Designing a minibinder against a Sphingomonas DUF6916 protein

The target is a DUF6916 domain-containing protein from an unclassified Sphingomonas, and the sequence used may be a single domain of it. The binding site consists mostly of strands, with some adjoining loops.

Target sequence: MLDRMLTYEEFEPHVGTDFTVVHAGDTPIILNLLEATALKKFGGEDSRAPFGLLFQSSYQDVIPQQLFTLQHDAMGKLGIFLVPTAQNATGTQYYATFN

Starting minibinder, 87 residues: GRKIYHYAVIVKNEKEAEKILKKLGIKENELGEMEMTAEELEKLLGKRIEELIKKLKKKSRFKVFFSARRNKQNGTLTVFIQAEEEN

In silico complex, binder last:
């Protein structure tokens, strides 16, 4: 499950929905998928179109960049490398890129 | 399959961010691709990627993807690096 090729089209219908971090700890960490963004690639288009995902958490502590295991009601269990990129009044935001 | 390594660096200084984008030959929200060894990658980005370099096999070649995103809230540039080991 963690190794399958993920596409922009798989995530786009789920913008606005919650993903749960499975990595342990007593407090559940919820990541809301705020945006899915297609990236521009120059050259041939022989592989998956690149894209990025912006997640908003309500957790103010910054979790260092790493591979997160996420659970989603529709998409199941996913391995996504997330990078903390900003904080706002709601919590820390994370970004992932898929190339 | 092949091993894939992910890393990101956050660049707060605007002049340094511009230099990095120029060195990588990409603009914000563009994907760049290069083929290189760990030594060549270290020479390209220096000490800011030391933790990534420690994980890479010295003798392997990698397909390396670069992208960059500017955070509108704090103005910093995040440079995303994905290195895929080649057989």

The starting binder meets the site with four strands. Its first strand lies against target Gln65, Phe81 and Val83, and its second pairs with the backbone of target Lys40. The third and fourth cover target Val83, Thr85, Tyr95, Thr97 and Asn99. All structures and binding effects here are computed rather than measured. Each trial alters the running best, initially the starting design.

Trial 1. The variant with binder phenylalanine 80 changed to tyrosine, modelled with the target, is seemingly a weaker binder. Either ring reaches from the fourth strand to target Val83, Tyr95 and Thr97. The contacts do not explain the loss, though the added hydroxyl may be costly to bury without a partner. Phenylalanine stays.

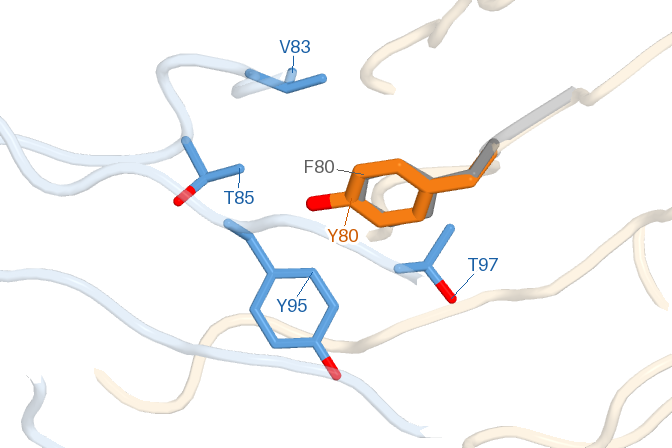
Phenylalanine 80 to tyrosine, with the old side chain gray, the new one orange, and target Val83, Thr85, Tyr95 and Thr97 blue. Only one of the repeated predictions is pictured each time, with dashes for its possible hydrogen bonds; the discussion ignores those that don't recur across predictions.

Trial 2. Changing alanine 8 to serine, in the binder's first strand, leaves the predicted hold on the target looser. Serine keeps the backbone hydrogen bond to target Gln65 and the contact with target Val83. It even adds a second bond to Gln65, while binder Arg69 gains a salt bridge to target Glu35. A slightly larger, polar group may fit poorly beside the valine despite these gains. Alanine stays.

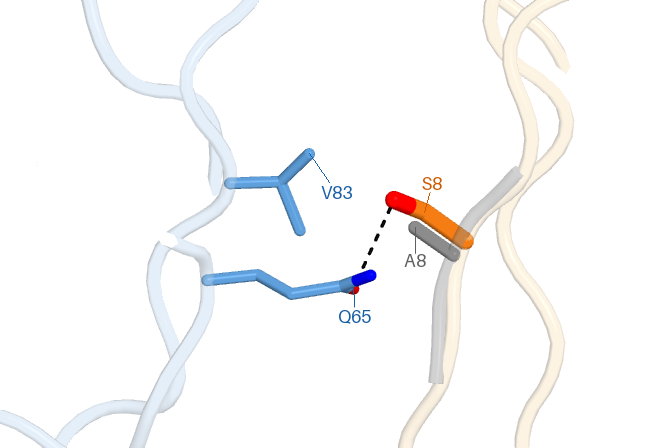
Alanine 8 to serine, beside target Gln65 and Val83.

Trial 3. The computed effect of changing binder tyrosine 7 to serine is negative. The first-strand tyrosine rests against target Gln65, whereas serine only grazes that residue and target Phe81. Losing the broad surface of the ring probably accounts for the result, and the change is dropped.

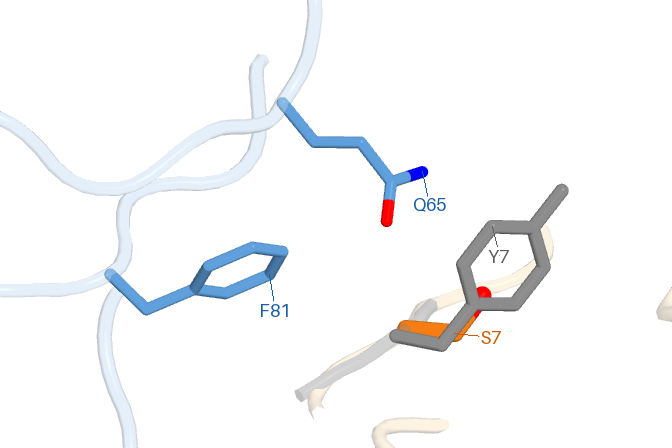
Tyrosine 7 to serine, with target Gln65 and Phe81.

Trial 4. Histidine 6 to glutamine, also in the binder's first strand, yields a binder predicted to be tighter. Both side chains lie against target Phe81, so the contacts offer no clear reason. A flexible, neutral amide may settle against the aromatic ring more comfortably than histidine does. Gln6 is carried forward in the running best.

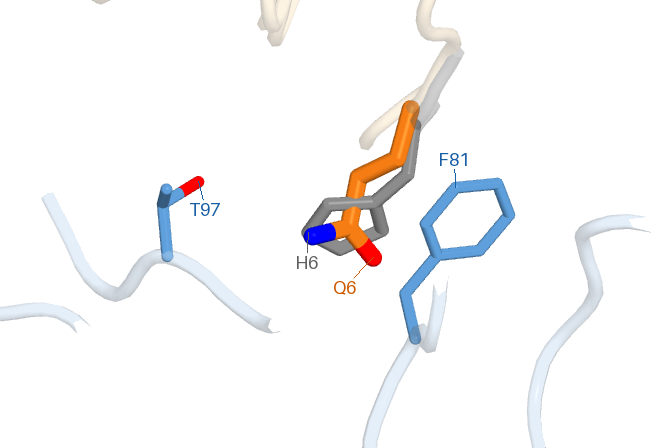
Histidine 6 to glutamine, with target Phe81 and Thr97.

Trial 5. Where binder lysine 27 is changed to glutamate, predicted affinity is preserved. Neither residue makes a lasting contact with the target from this loop, which is probably why reversing the charge matters so little. The running best keeps lysine.

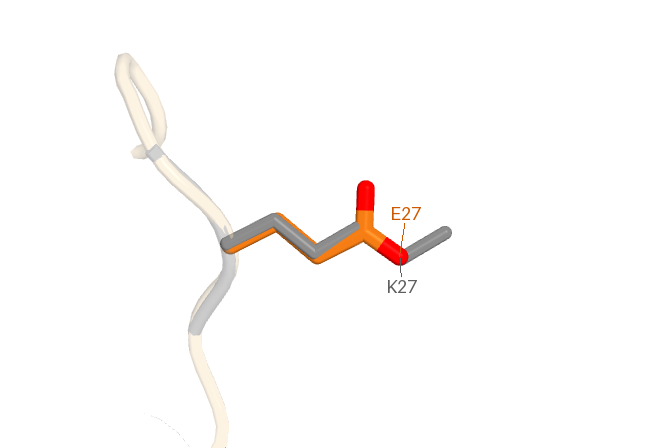
Lysine 27 to glutamate, with no target residue near enough to draw.

Trial 6. With arginine 69 changed to tyrosine in its third strand, the binder is predicted to hold the target more firmly. Arginine lies against target Tyr95, while tyrosine covers both that residue and target Thr85. Two hydrogen bonds also appear, from binder Asn71 to target Gln93 and from binder Gln73 to target Asn88. A flat, uncharged ring plausibly suits this patch and helps seat the neighbouring residues. Tyr69 joins Gln6 in the running best.

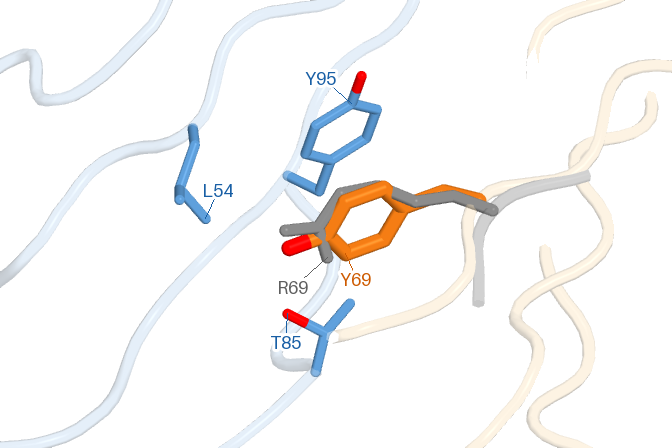
Arginine 69 to tyrosine, with target Leu54, Thr85 and Tyr95.

Trial 7. The variant with binder asparagine 71 changed to aspartate seems no different as a binder when modelled. This third-strand residue gives up its hydrogen bond to target Gln93 and only brushes target Thr85, Ala86 and Gln93. The bond from binder Gln73 to target Asn88 also goes, while binder Thr78 gains contact with target Val83. Either those bonds are worth little or the new packing offsets them. Asparagine stays.

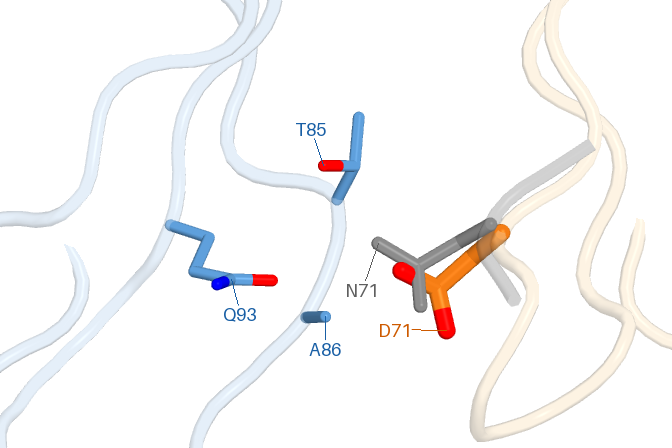
Asparagine 71 to aspartate, near target Thr85, Ala86 and Gln93.

Trial 8. Changing binder asparagine 71 to tryptophan leaves the modelled hold far looser than that of the running best. The indole trades the bond to target Gln93 for contact with target Thr85 and Ala86. Binder Gln73 loses its bond to target Asn88, and binder Asn74 its bond to the backbone of target Thr85. The bulky ring probably displaces this loop, and a new salt bridge from binder Lys72 to target Glu35 does not compensate. The change is dropped.

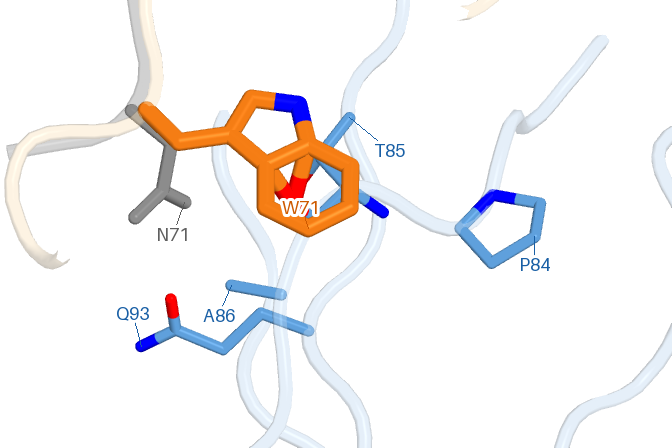
Asparagine 71 to tryptophan, with target Pro84, Thr85, Ala86 and Gln93.

Trial 9. The predicted effect of changing binder alanine 8 to glycine is neutral. The backbone bond to target Gln65 survives, but the contact with target Val83 goes with the methyl group. Hydrogen bonds appear from binder Ser67 to target Thr97 and from binder Asn71 to target Thr85, perhaps balancing a small loss. Alanine is retained.

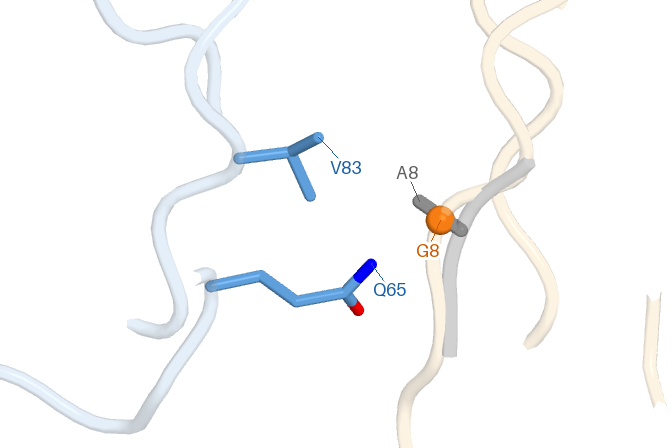
Alanine 8 to glycine, beside target Gln65 and Val83.

Trial 10. Glutamine 73 to asparagine, in a binder loop, yields a binder expected to be looser. Glutamine touches target Asn88 and hydrogen bonds to it, whereas asparagine, one methylene shorter, merely skims target Gln93. Lost reach is a likely cause, although the hydrogen bond alone may not explain it, since that bond vanishes without penalty in trial 7. Glutamine stays.

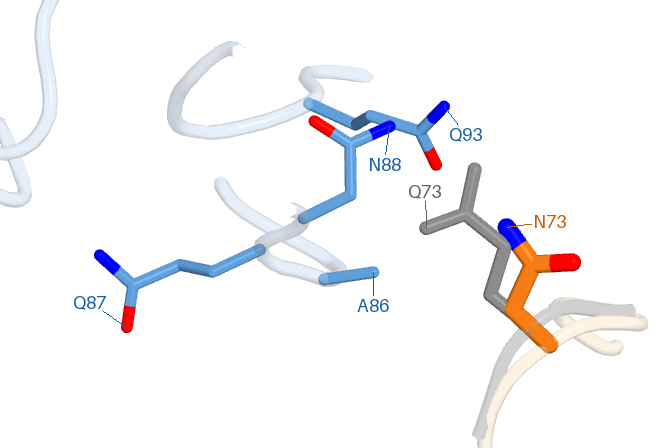
Glutamine 73 to asparagine, with target Ala86, Gln87, Asn88 and Gln93.

Trial 11. Where binder alanine 8 is changed to leucine, predicted affinity falls sharply. Alanine sits against target Val83 with its backbone bonded to target Gln65, but the leucine variant cannot be placed reliably, so its contacts are unknown. The branched side chain is probably too large for the space, and it is not kept.

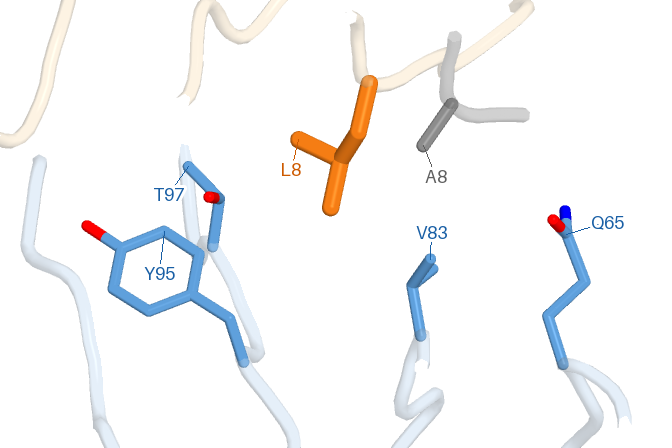
Alanine 8 to leucine, with target Gln65, Val83, Tyr95 and Thr97.

Trial 12. With threonine 78 changed to tyrosine in its fourth strand, the modelled binder holds the target less firmly. Tyrosine keeps the contact with target Thr85, bonds to its backbone and reaches target Val83. Binder Asn71 switches from target Gln93 to that same backbone, while binder Gln73 and Asn74 lose their bonds to the target. The ring seems to gain its contacts at the loop's expense. Threonine stays.

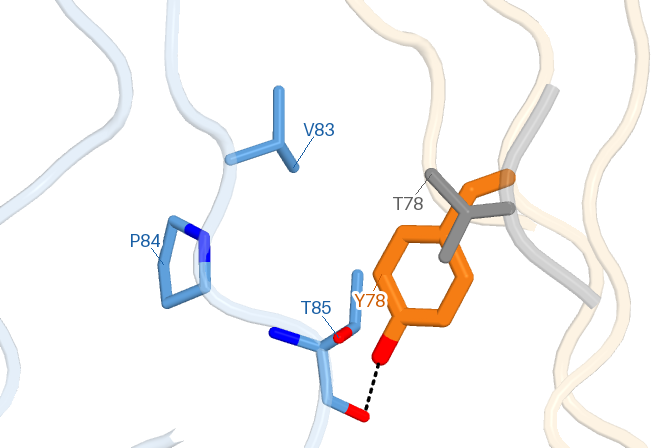
Threonine 78 to tyrosine, with target Val83, Pro84 and Thr85.

Trial 13. Modelled in the complex, the variant with binder asparagine 29 changed to aspartate seems to bind about as well as the running best. Both residues touch target Leu39 from the second strand and pair with the backbone of target Lys40. Backbone pairing does not need the side-chain amide, which may explain the tolerance. The change is not carried forward.

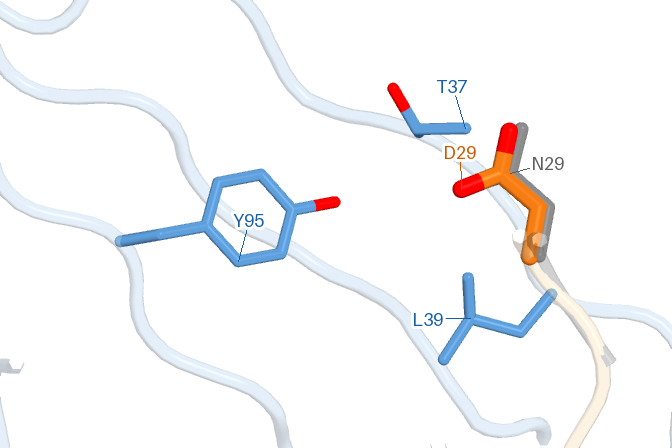
Asparagine 29 to aspartate, with target Thr37, Leu39 and Tyr95.

Trial 14. Changing binder alanine 8 to tyrosine leaves the computed hold on the target much looser. The residue keeps alanine's contacts, adds packing against target Gln65 and Phe81, and bonds to the backbone of target Thr97. However, binder Phe80 loses target Val83 and Tyr95, and binder Tyr69 exchanges target Thr85 for Leu54. The new ring appears to wedge existing aromatic contacts apart, and the change is dropped.

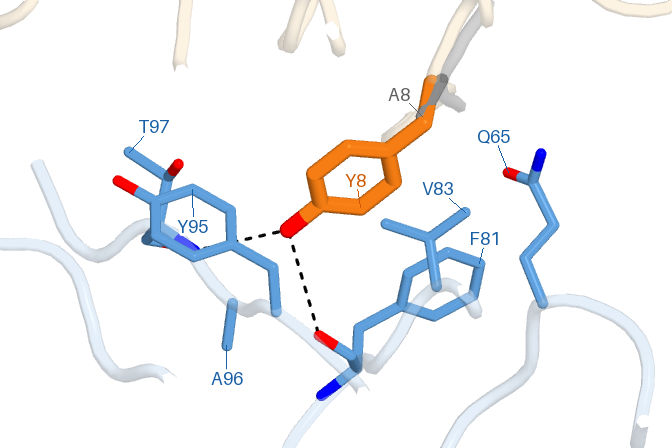
Alanine 8 to tyrosine, among target Gln65, Phe81, Val83, Tyr95 and Thr97.

Trial 15. The effect of changing binder glutamine 73 to glutamate is computed to be neutral. Glutamate still touches target Asn88 and hydrogen bonds to it, and binder Asn71 gains a bond to target Thr85. Set beside the asparagine result, this suggests that length matters more than charge here. Glutamine stays.

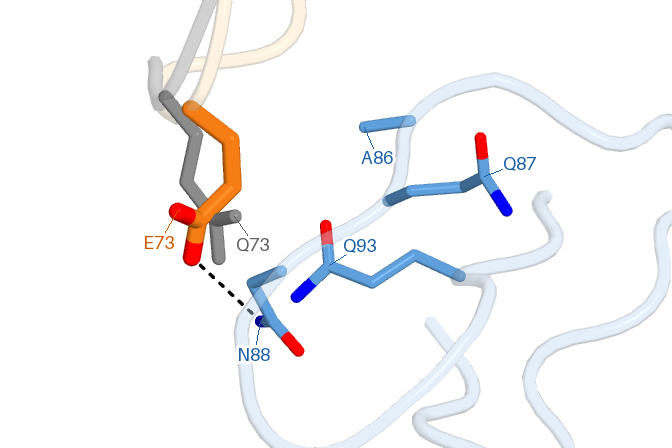
Glutamine 73 to glutamate, with target Ala86, Gln87, Asn88 and Gln93.

Trial 16. Leucine 31 to tyrosine, in the binder's second strand, yields a binder predicted to be looser. Like leucine, tyrosine pairs with the backbone of target Lys40 and lies against target Lys41, Pro50 and Asn99. It adds a backbone bond to target Phe42, and binder Ser67 bonds to target Thr97. Yet binder Asn29 loses target Leu39, and binder Asn71 loses its bond to target Gln93. The larger ring may shift how the binder sits, and leucine is retained.

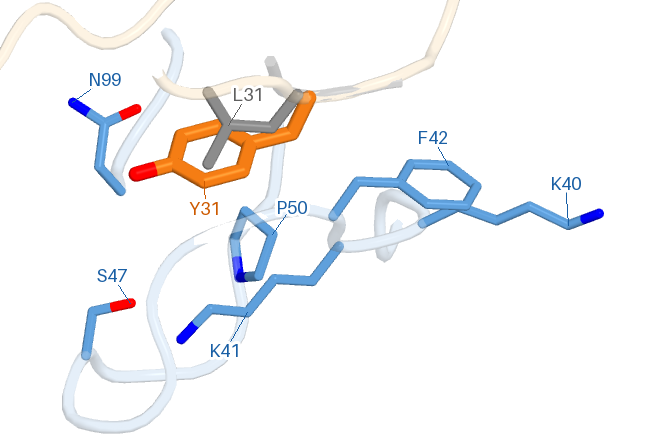
Leucine 31 to tyrosine, with target Lys40, Lys41, Phe42, Pro50 and Asn99.

Trial 17. Where binder glycine 32 is changed to arginine, predicted affinity climbs. Glycine has no persistent target contact from this second-strand position, while arginine lies against target Phe42. Next to it, binder Glu33 gains a backbone bond with target Phe42 and contacts with target Lys41 and Gly44. Arginine suits aromatic surfaces and favors a strand more than glycine does, so it may both add packing and steady a longer pairing. Arg32 enters the running best.

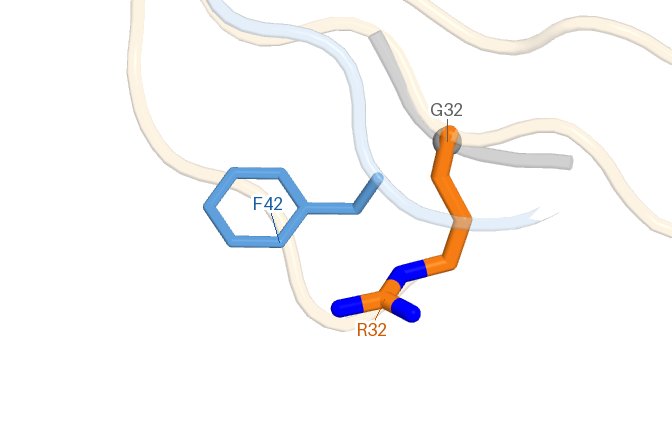
Glycine 32 to arginine, beside target Phe42.

Trial 18. With glutamine 73 changed to glutamate, now alongside Arg32, the binder is expected to hold the target about as firmly. The hydrogen bond to target Asn88 persists, while the side chain's packing moves from that residue to target Ala86. Binder Asn71 again gains a bond to target Thr85. Equal reach seems sufficient, and the running best keeps glutamine.

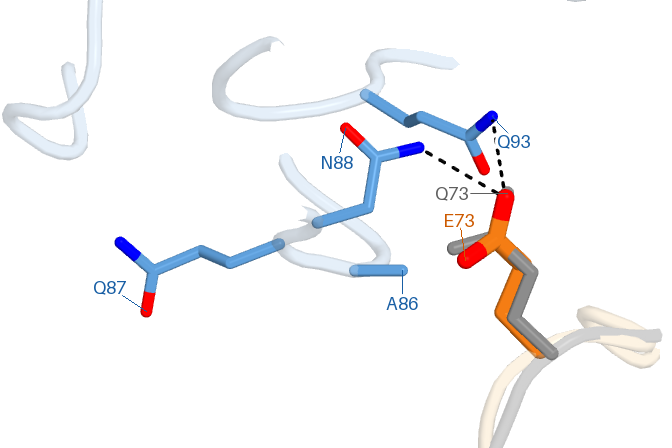
Glutamine 73 to glutamate, near target Ala86, Gln87, Asn88 and Gln93.

The best design overall carries histidine 6 to glutamine, glycine 32 to arginine and arginine 69 to tyrosine. It is predicted to bind far better than the start, and its interface is modelled with confidence.

Final sequence: GRKIYQYAVIVKNEKEAEKILKKLGIKENELREMEMTAEELEKLLGKRIEELIKKLKKKSRFKVFFSAYRNKQNGTLTVFIQAEEEN

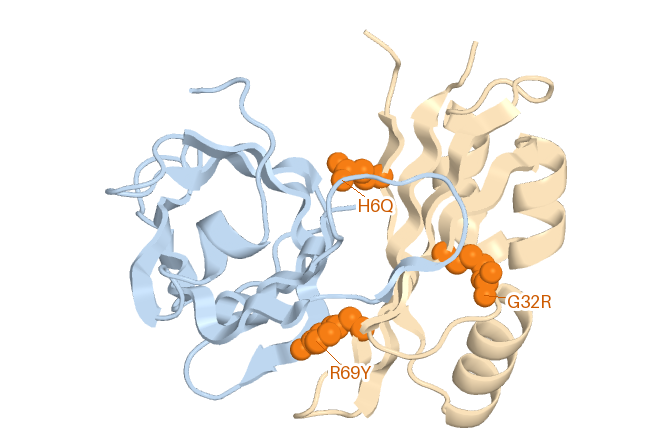
The whole final complex, with the target pale blue, the binder pale orange and the side chains that differ from the start as orange spheres.

The predictions favor a binder that covers target Val83, Thr85, Tyr95 and Thr97 with aromatic rings, specifically tyrosine at binder position 69 and phenylalanine rather than tyrosine at 80. In the binder's first strand, they favor glutamine at 6 against target Phe81, tyrosine at 7 against target Gln65, and only alanine or glycine among the residues tried at 8. Along target Lys40 to Phe42, they favor extended backbone pairing, with leucine at binder position 31 and arginine at 32. Binder position 73 does best with a polar side chain long enough to reach target Asn88.

Negative charge is tolerated at binder positions 27, 29, 71 and 73, but brings no predicted gain. The changes to avoid are shortening binder residues 7 or 73 and adding bulk at 31, 78 and especially 8 and 71. At these positions a large side chain can make new contacts of its own while disturbing others and lowering predicted affinity.